Design review of a minibinder against a Paenibacillus DUF4183 protein

The binder covered a broad surface of the target, a DUF4183 domain-containing protein from Paenibacillus, made mostly of strands and the loops between them. Aromatic and aliphatic side chains lay there among polar groups and exposed backbone. The starting design, 75 residues long, met this surface with two helices and several loop segments, including its C-terminal tail. All structures and binding effects described here were computed, not measured.

Target sequence: MIHIRKRKRLEPTVRKPKKTKERVCTSKYGAKTYFYYAISDGDKRCYTEEDRTKGYGAQSIPDPKTVTYSQVFVNGVLQPSTLYQIDKGKITLISKDVPEKGVPIIVQSIRIFKRRLGRG

Starting binder sequence: GKYVIIFIVDEDGNEFEVAFPLDENPLESFIEEQKKIAEVLEKYGVDPKKVLPSEEQSKEILKNGSPDYKFFILQ

This is the structural model for those sequences.
């Protein structure tokens, strides 16, 4: 389920000169992205880290409580969250259909965090 | 078309609403979603190239997708 914010925000439209010449390297935020790749067998609904496609480097499905959000792609197409359940190390398809054999399944999770800006 | 709307709330309570259009073209759909994620990351001052797959990596990930499989949202 995707949450929807219903409030109206004032976003002033301002044309700004291109003054900044550098990326914000010291922003107060960082991000970490986690990927998991699997190939459907045409039957399985539950995919664990043992089912991951080898050869794509480090992969994981983090605990959803530890990330900002996660997305699931089946054959590259984003799926509404009502069709799956993510738990630490596992994705379960709860849709009526399962992907055909050979179809890639991707779980992408993103953690956006506040950087430590000072020392206590 | 149909949309998936993701409501993102960070540690400081900043809120972002991101609409992801749904498309039946697998590679183009995946690449477009990565661009939307990149827009969010740039608002946080994070370089998307450091955390997101390149277009080349996306093609490799999806190279075994079936061209005859007209994929849609699971039911």
């Amino acid at each position: 389920m995707i949450h929807i914010r219903k409030r109206k925000r004032l976003e002033p439209t301002v044309r700004k000169p291109k003054k900044t010449k550098e990326r914000v390297c010291t922003s107060k935020y960082g991000a970490k992205t986690y990927f998991y790749y699997a190939i459907s067998d045409g039957d399985k609904r539950c995919y664990t880290e043992e089912d991951r496609t080898k050869g794509y480097g480090a992969q994981s499905i983090p605990d959803p409580k530890t990330v900002t959000y996660s997305q699931v792609f089946v054959n590259g197409v984003l799926q509404p969250s009502t069709l799956y359940q993510i738990d630490k190390g596992k994705i379960t398809l709860i849709s009526k259909d399962v992907p055909e054999k050979g179809v890639p399944i991707i779980v992408q999770s993103i953690r956006i965090f506040k950087r430590r800006l000072g020392r206590g | 078309g149909k949309y998936v709307i993701i409501f993102i709330v960070d540690e400081d309570g900043n809120e972002f609403e991101v609409a992801f259009p749904l498309d039946e073209n697998p590679l183009e759909s995946f690449i477009e979603e990565q661009k939307k994620i990149a827009e969010v990351l740039e608002k946080y001052g994070v370089d998307p190239k450091k955390v997101l797959p390149s277009e080349e990596q996306s093609k490799e990930i999806l190279k075994n997708g079936s061209p005859d499989y007209k994929f849609f949202i699971l039911q």

The first mutant combined E15Q and P26S, and its predicted interface was worse than that of the starting design. Binder E15, in the second strand, had made no lasting contact, whereas P26 in the first helix had rested against target N75. The mutant could not be placed reliably on the target. Losing the proline's packing and rigidity is a plausible cause, but neither mutation was tested alone.

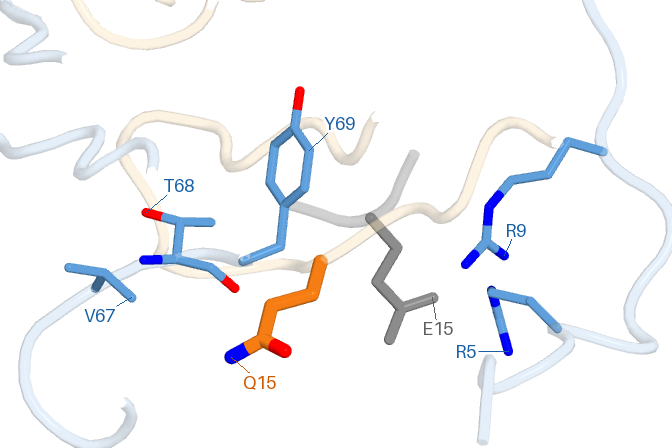
E15Q near target R5, R9, V67, T68 and Y69, with the old side chain in gray, the new one in orange and target residues in blue. Throughout, dashed lines are the polar contacts of just the one model drawn; the text goes by what most predictions agree on, which may be fewer bonds.

L52H, in a binder loop, was expected to weaken the complex. The leucine had only grazed target T33 and Q108, and the histidine mutant had no dependable binding mode. Such light contacts do not explain the loss, although a polar ring may have disturbed the loop's own packing.

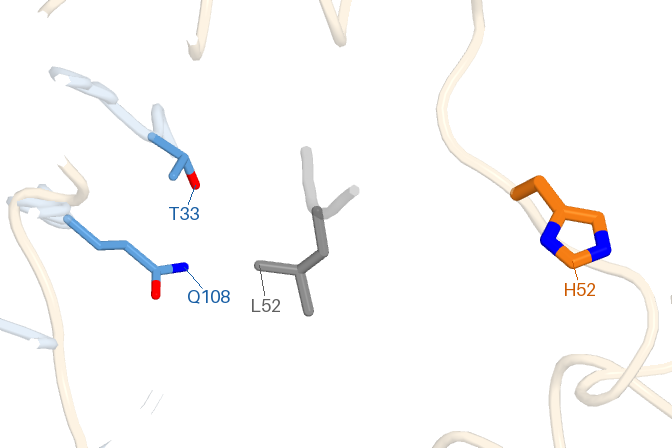
L52H beside target T33 and Q108.

I judged Y44N, in the first helix, a loser for predicted binding. The tyrosine had lain against target Y29 and I112 and made a backbone hydrogen bond to target S27. No trustworthy placement emerged with asparagine, which is probably too short and polar to cover the surface that the aromatic ring had reached.

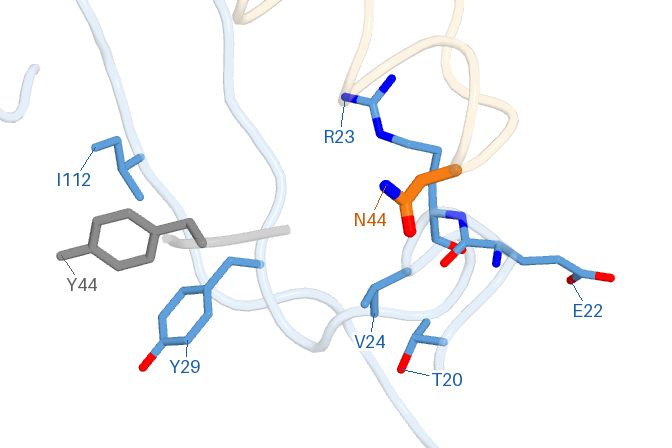
Y44N with target Y29, I112 and nearby residues including V24.

With F7Y, the binder's modelled hold on the target was about the same. Neither ring at this first-strand position touched the target steadily, so the added hydroxyl had no evident partner there. The binder shifted on the target without benefit, and the starting design remained the best design so far.

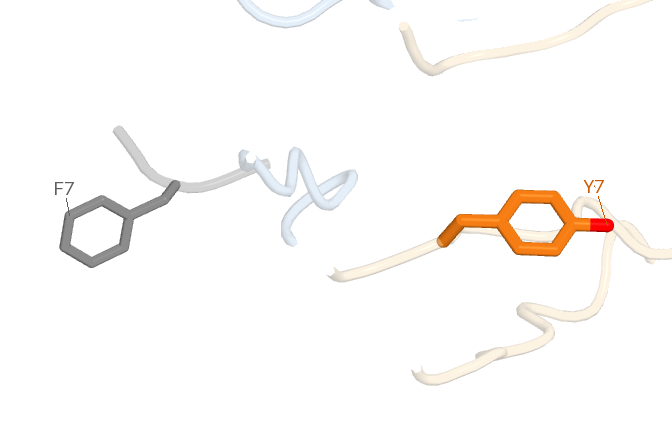
F7Y, with no target residue near enough to be drawn.

S66K strengthened predicted binding and was carried forward. The serine, in a loop after the second helix, had only brushed target N75. The lysine formed a salt bridge with target E100, packed against target V103 and made a backbone hydrogen bond to N75, while the binder shifted position. Lysine probably suited this spot because its long hydrocarbon stem can lie on a valine while its charged tip reaches a carboxylate.

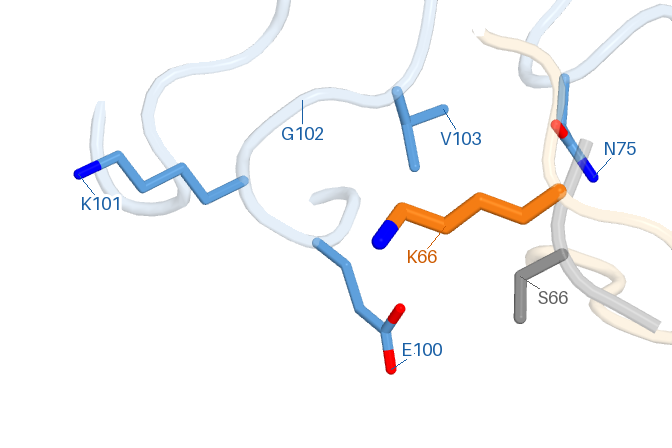
S66K among target N75, E100, K101, G102 and V103.

Under Y69E, computed binding was impaired relative to the S66K design. This binder loop tyrosine had packed against target N75, E100 and V103, with hydrogen bonds to N75 and the backbone of E100. Glutamate kept only a glancing contact with N75, and the binder moved. The missing ring probably mattered, and a negative charge near target E100 may have added to the cost.

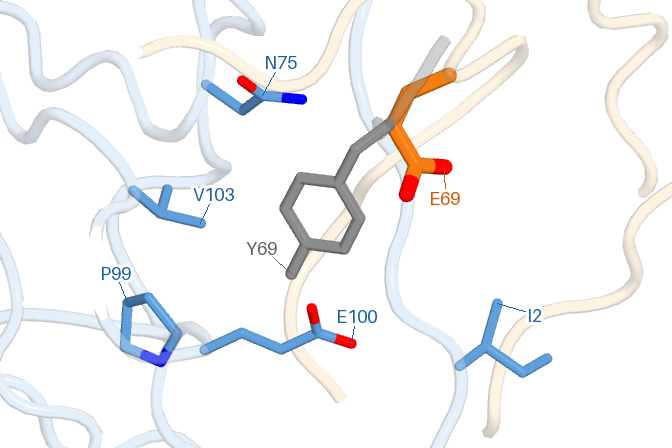
Binder Y69E with target N75, P99, E100 and V103.

The predicted interface for L22I was roughly equal to that of the best design so far. This loop leucine had skimmed target V77 and L78, and isoleucine made no persistent contact. There was apparently little to lose in exchanging two similar hydrophobic residues, and leucine stayed.

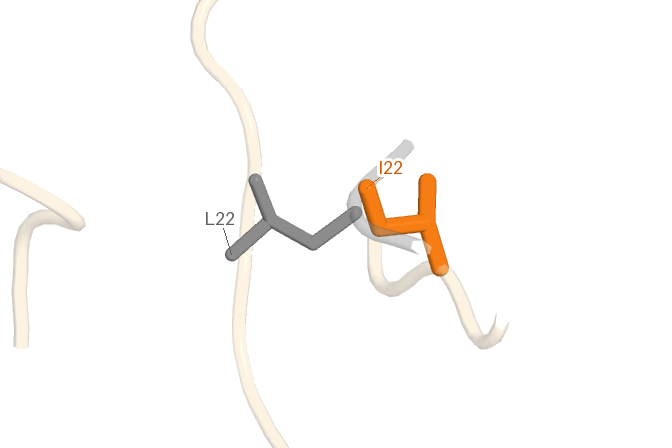
L22I, with no target residue within drawing distance.

The pair V46E and F71Q was expected to weaken the complex greatly. Both were binder loop residues: V46 had sat on target Y29, G30 and A31, and F71 on target V74, D97 and P99. The double mutant found no convincing position. Replacing hydrophobic side chains with polar ones could have damaged both patches, and the share owed to each mutation is unknown.

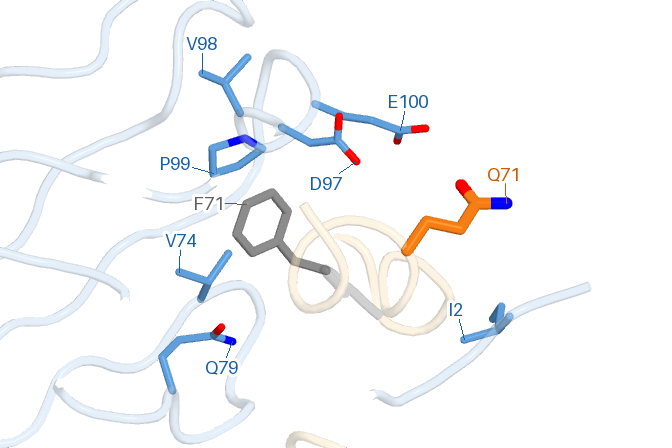
F71Q near target V74, Q79, D97 and P99.

I rated Y3E neutral for predicted binding, and it was not kept. Neither tyrosine nor glutamate at this first-strand position engaged the target consistently, which may be why so large a change in chemistry made so little difference.

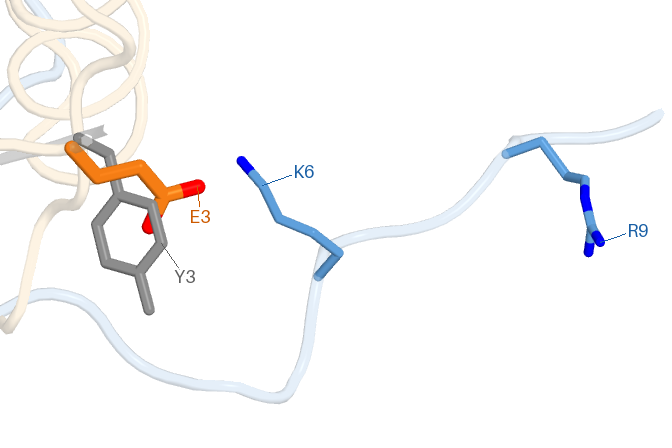
Y3E with target K6 and R9.

With S29I, the binder's computed hold on the target loosened. The serine, in the first helix, had formed a hydrogen bond to the backbone of target G76, and the mutant's placement was uncertain. Isoleucine has no hydroxyl for that bond, and its branched bulk may fit poorly so close to the target's main chain.

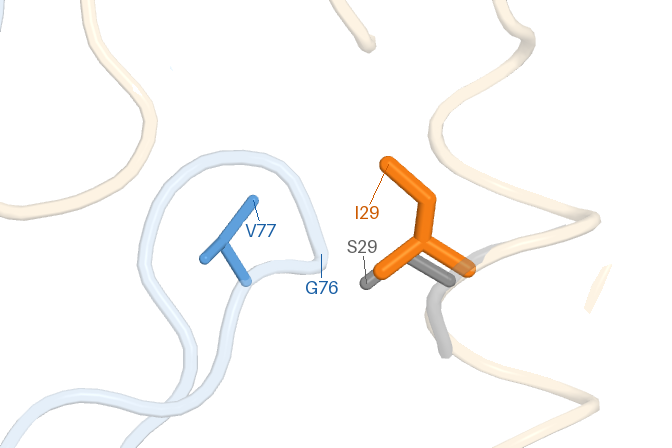
S29I beside target G76 and V77.

E60I, in the second helix, weakened predicted binding sharply. The glutamate had packed against target Y56 and made a backbone hydrogen bond to it, while the mutant gave no reliable complex. Isoleucine could in principle make both kinds of contact, so they leave the size of the loss unexplained. A change in the helix's shape or solvation is one possibility.

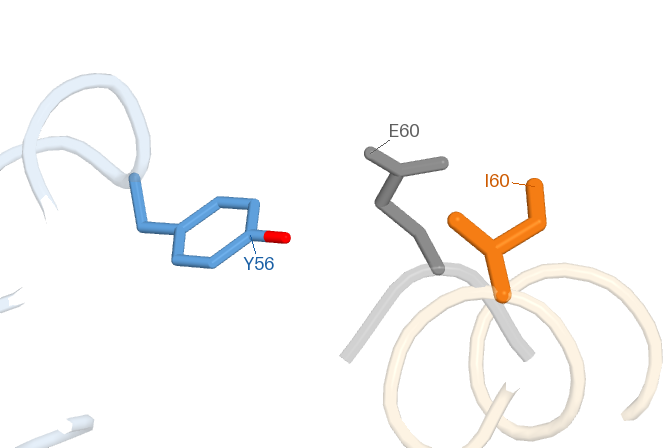
E60I next to target Y56.

Modelled binding under Q34K was severely impaired. The glutamine, in the first helix, had been hydrogen-bonded to target Q108, and with lysine the binder could not be positioned with confidence. An amide can both donate and accept hydrogen bonds, whereas lysine only donates. Its charge may also have been costly to bury near target F73.

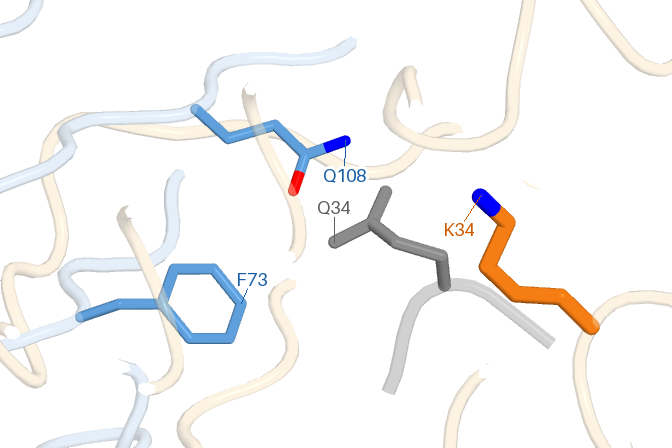
Q34K with target F73 and Q108.

For F7K together with E33T, the predicted interface was far better than that of the best design so far, and both mutations joined S66K. Binder position 7 still made no steady contact. In the first helix, E33 had packed on target F73 and L78, and the threonine kept only F73. Elsewhere, binder S29 gained a hydrogen bond to the backbone of target L78, and binder F30 reached target F35. Binder E60 lost its backbone bond to target Y56, and binder L62 left target I106. Taking a long, charged side chain off a hydrophobic patch may have let the helix settle better, but F7K could also have contributed, and the two effects were not separated.

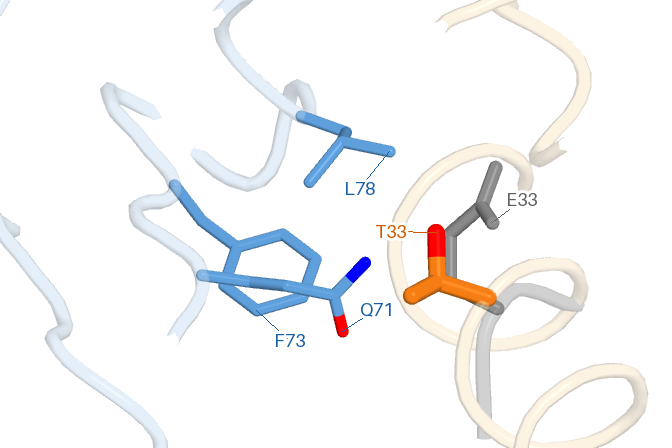
E33T with target Q71, F73 and L78.

F30R was expected to make the complex much weaker. From the first helix, the phenylalanine had contacted target F35, F73 and I106, and its main chain had bonded to that of target G76. The arginine mutant had no credible binding mode. This hydrophobic cluster probably offered little to repay the cost of stripping water from a charged group.

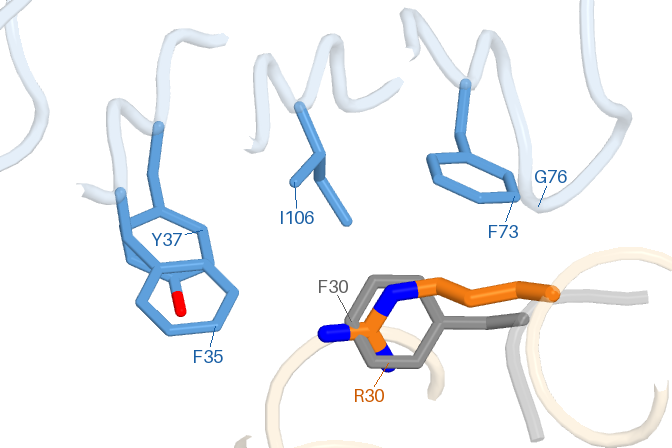
F30R among target F35, Y37, F73, G76 and I106.

I counted I61V, in the second helix, as neutral for modelled binding. Valine kept the isoleucine's packing on target Y37 and also touched target Y56. Binder E60 gained hydrogen bonds to Y56, and binder V46 reached target A31. In exchange, binder S29, F30 and I73 lost contacts with target L78, F35 and Q79, respectively. These changes appeared to cancel, and isoleucine was retained.

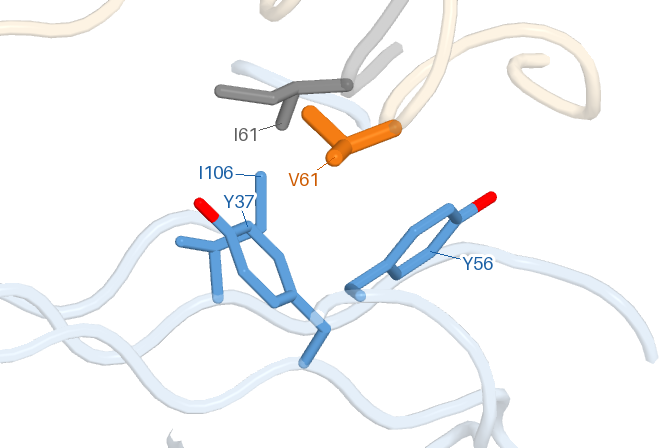
I61V with target Y37, Y56 and I106.

With I37S, the binder's predicted hold tightened, and the mutation was kept. The isoleucine, in the first helix, had packed against target Y69 and I110, whereas serine hydrogen-bonded to that tyrosine. The binder's tail also rearranged: F72 and L74 gained packing on target V74, and F72 made a backbone hydrogen bond to target Q79. Binder F71 left target V74 and P99, and binder Y69 lost its bond to the backbone of target E100. A small hydroxyl may suit the polar edge of the target tyrosine, though the gain could also have come from these wider adjustments.

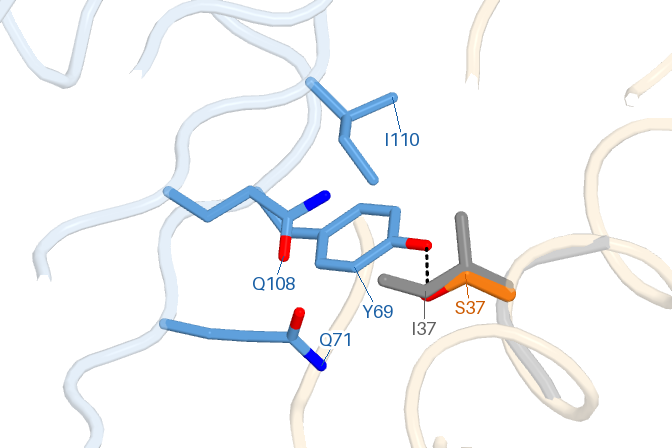
I37S with target Y69, Q71, Q108 and I110.

The best design overall carried F7K, E33T, I37S and S66K. Its predicted binding was far better than that of the start, and its interface was modelled with confidence.

Final binder sequence: GKYVIIKIVDEDGNEFEVAFPLDENPLESFIETQKKSAEVLEKYGVDPKKVLPSEEQSKEILKNGKPDYKFFILQ

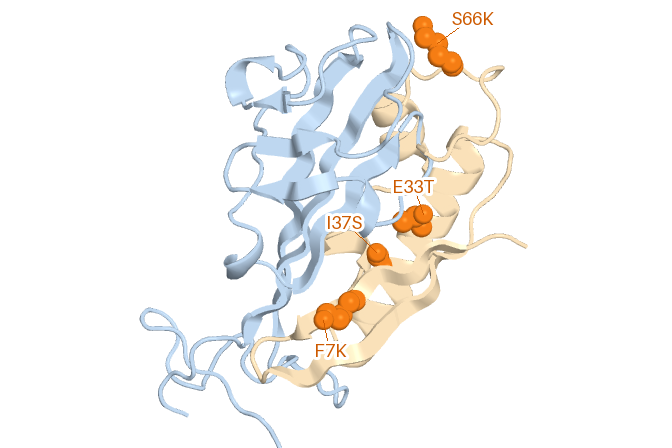
The whole final complex, with the target in pale blue, the binder in pale orange and side chains that differ from the start as orange spheres.

The predictions favored a first helix that placed large nonpolar residues and neutral polar ones at distinct sites. Binder position 30 was best served by an aromatic ring against target F73, and position 44 by one against target Y29 and I112. Between them, the favored residues were a glutamine at 34 for target Q108, a small hydroxyl at 37 for target Y69, and threonine at 33, although that was tested only alongside lysine at 7. Serine at binder position 29 and glutamate at 60 were both preferred to isoleucine, even though neither had a steady contact in the final model.

At the target patch formed by N75, E100 and V103, the predictions favored tyrosine at binder position 69 and lysine at 66. In the final model that lysine kept its backbone bond to N75 and lay on target G102, but no longer showed the salt bridge. Binder residues 72 to 75 extended the interface through packing and backbone hydrogen bonds, as did V4, I6, I8 and F20 through packing, and none of these was varied.

Binder positions 3, 7, 22 and 61 tolerated the substitutions tried. The changes to avoid, according to the predictions, were arginine or lysine in place of F30 or Q34, respectively, an acid at binder position 69, a short polar residue at 44 and histidine at 52. Binder P26, V46 and F71 also deserve caution, though they were changed only in double mutants.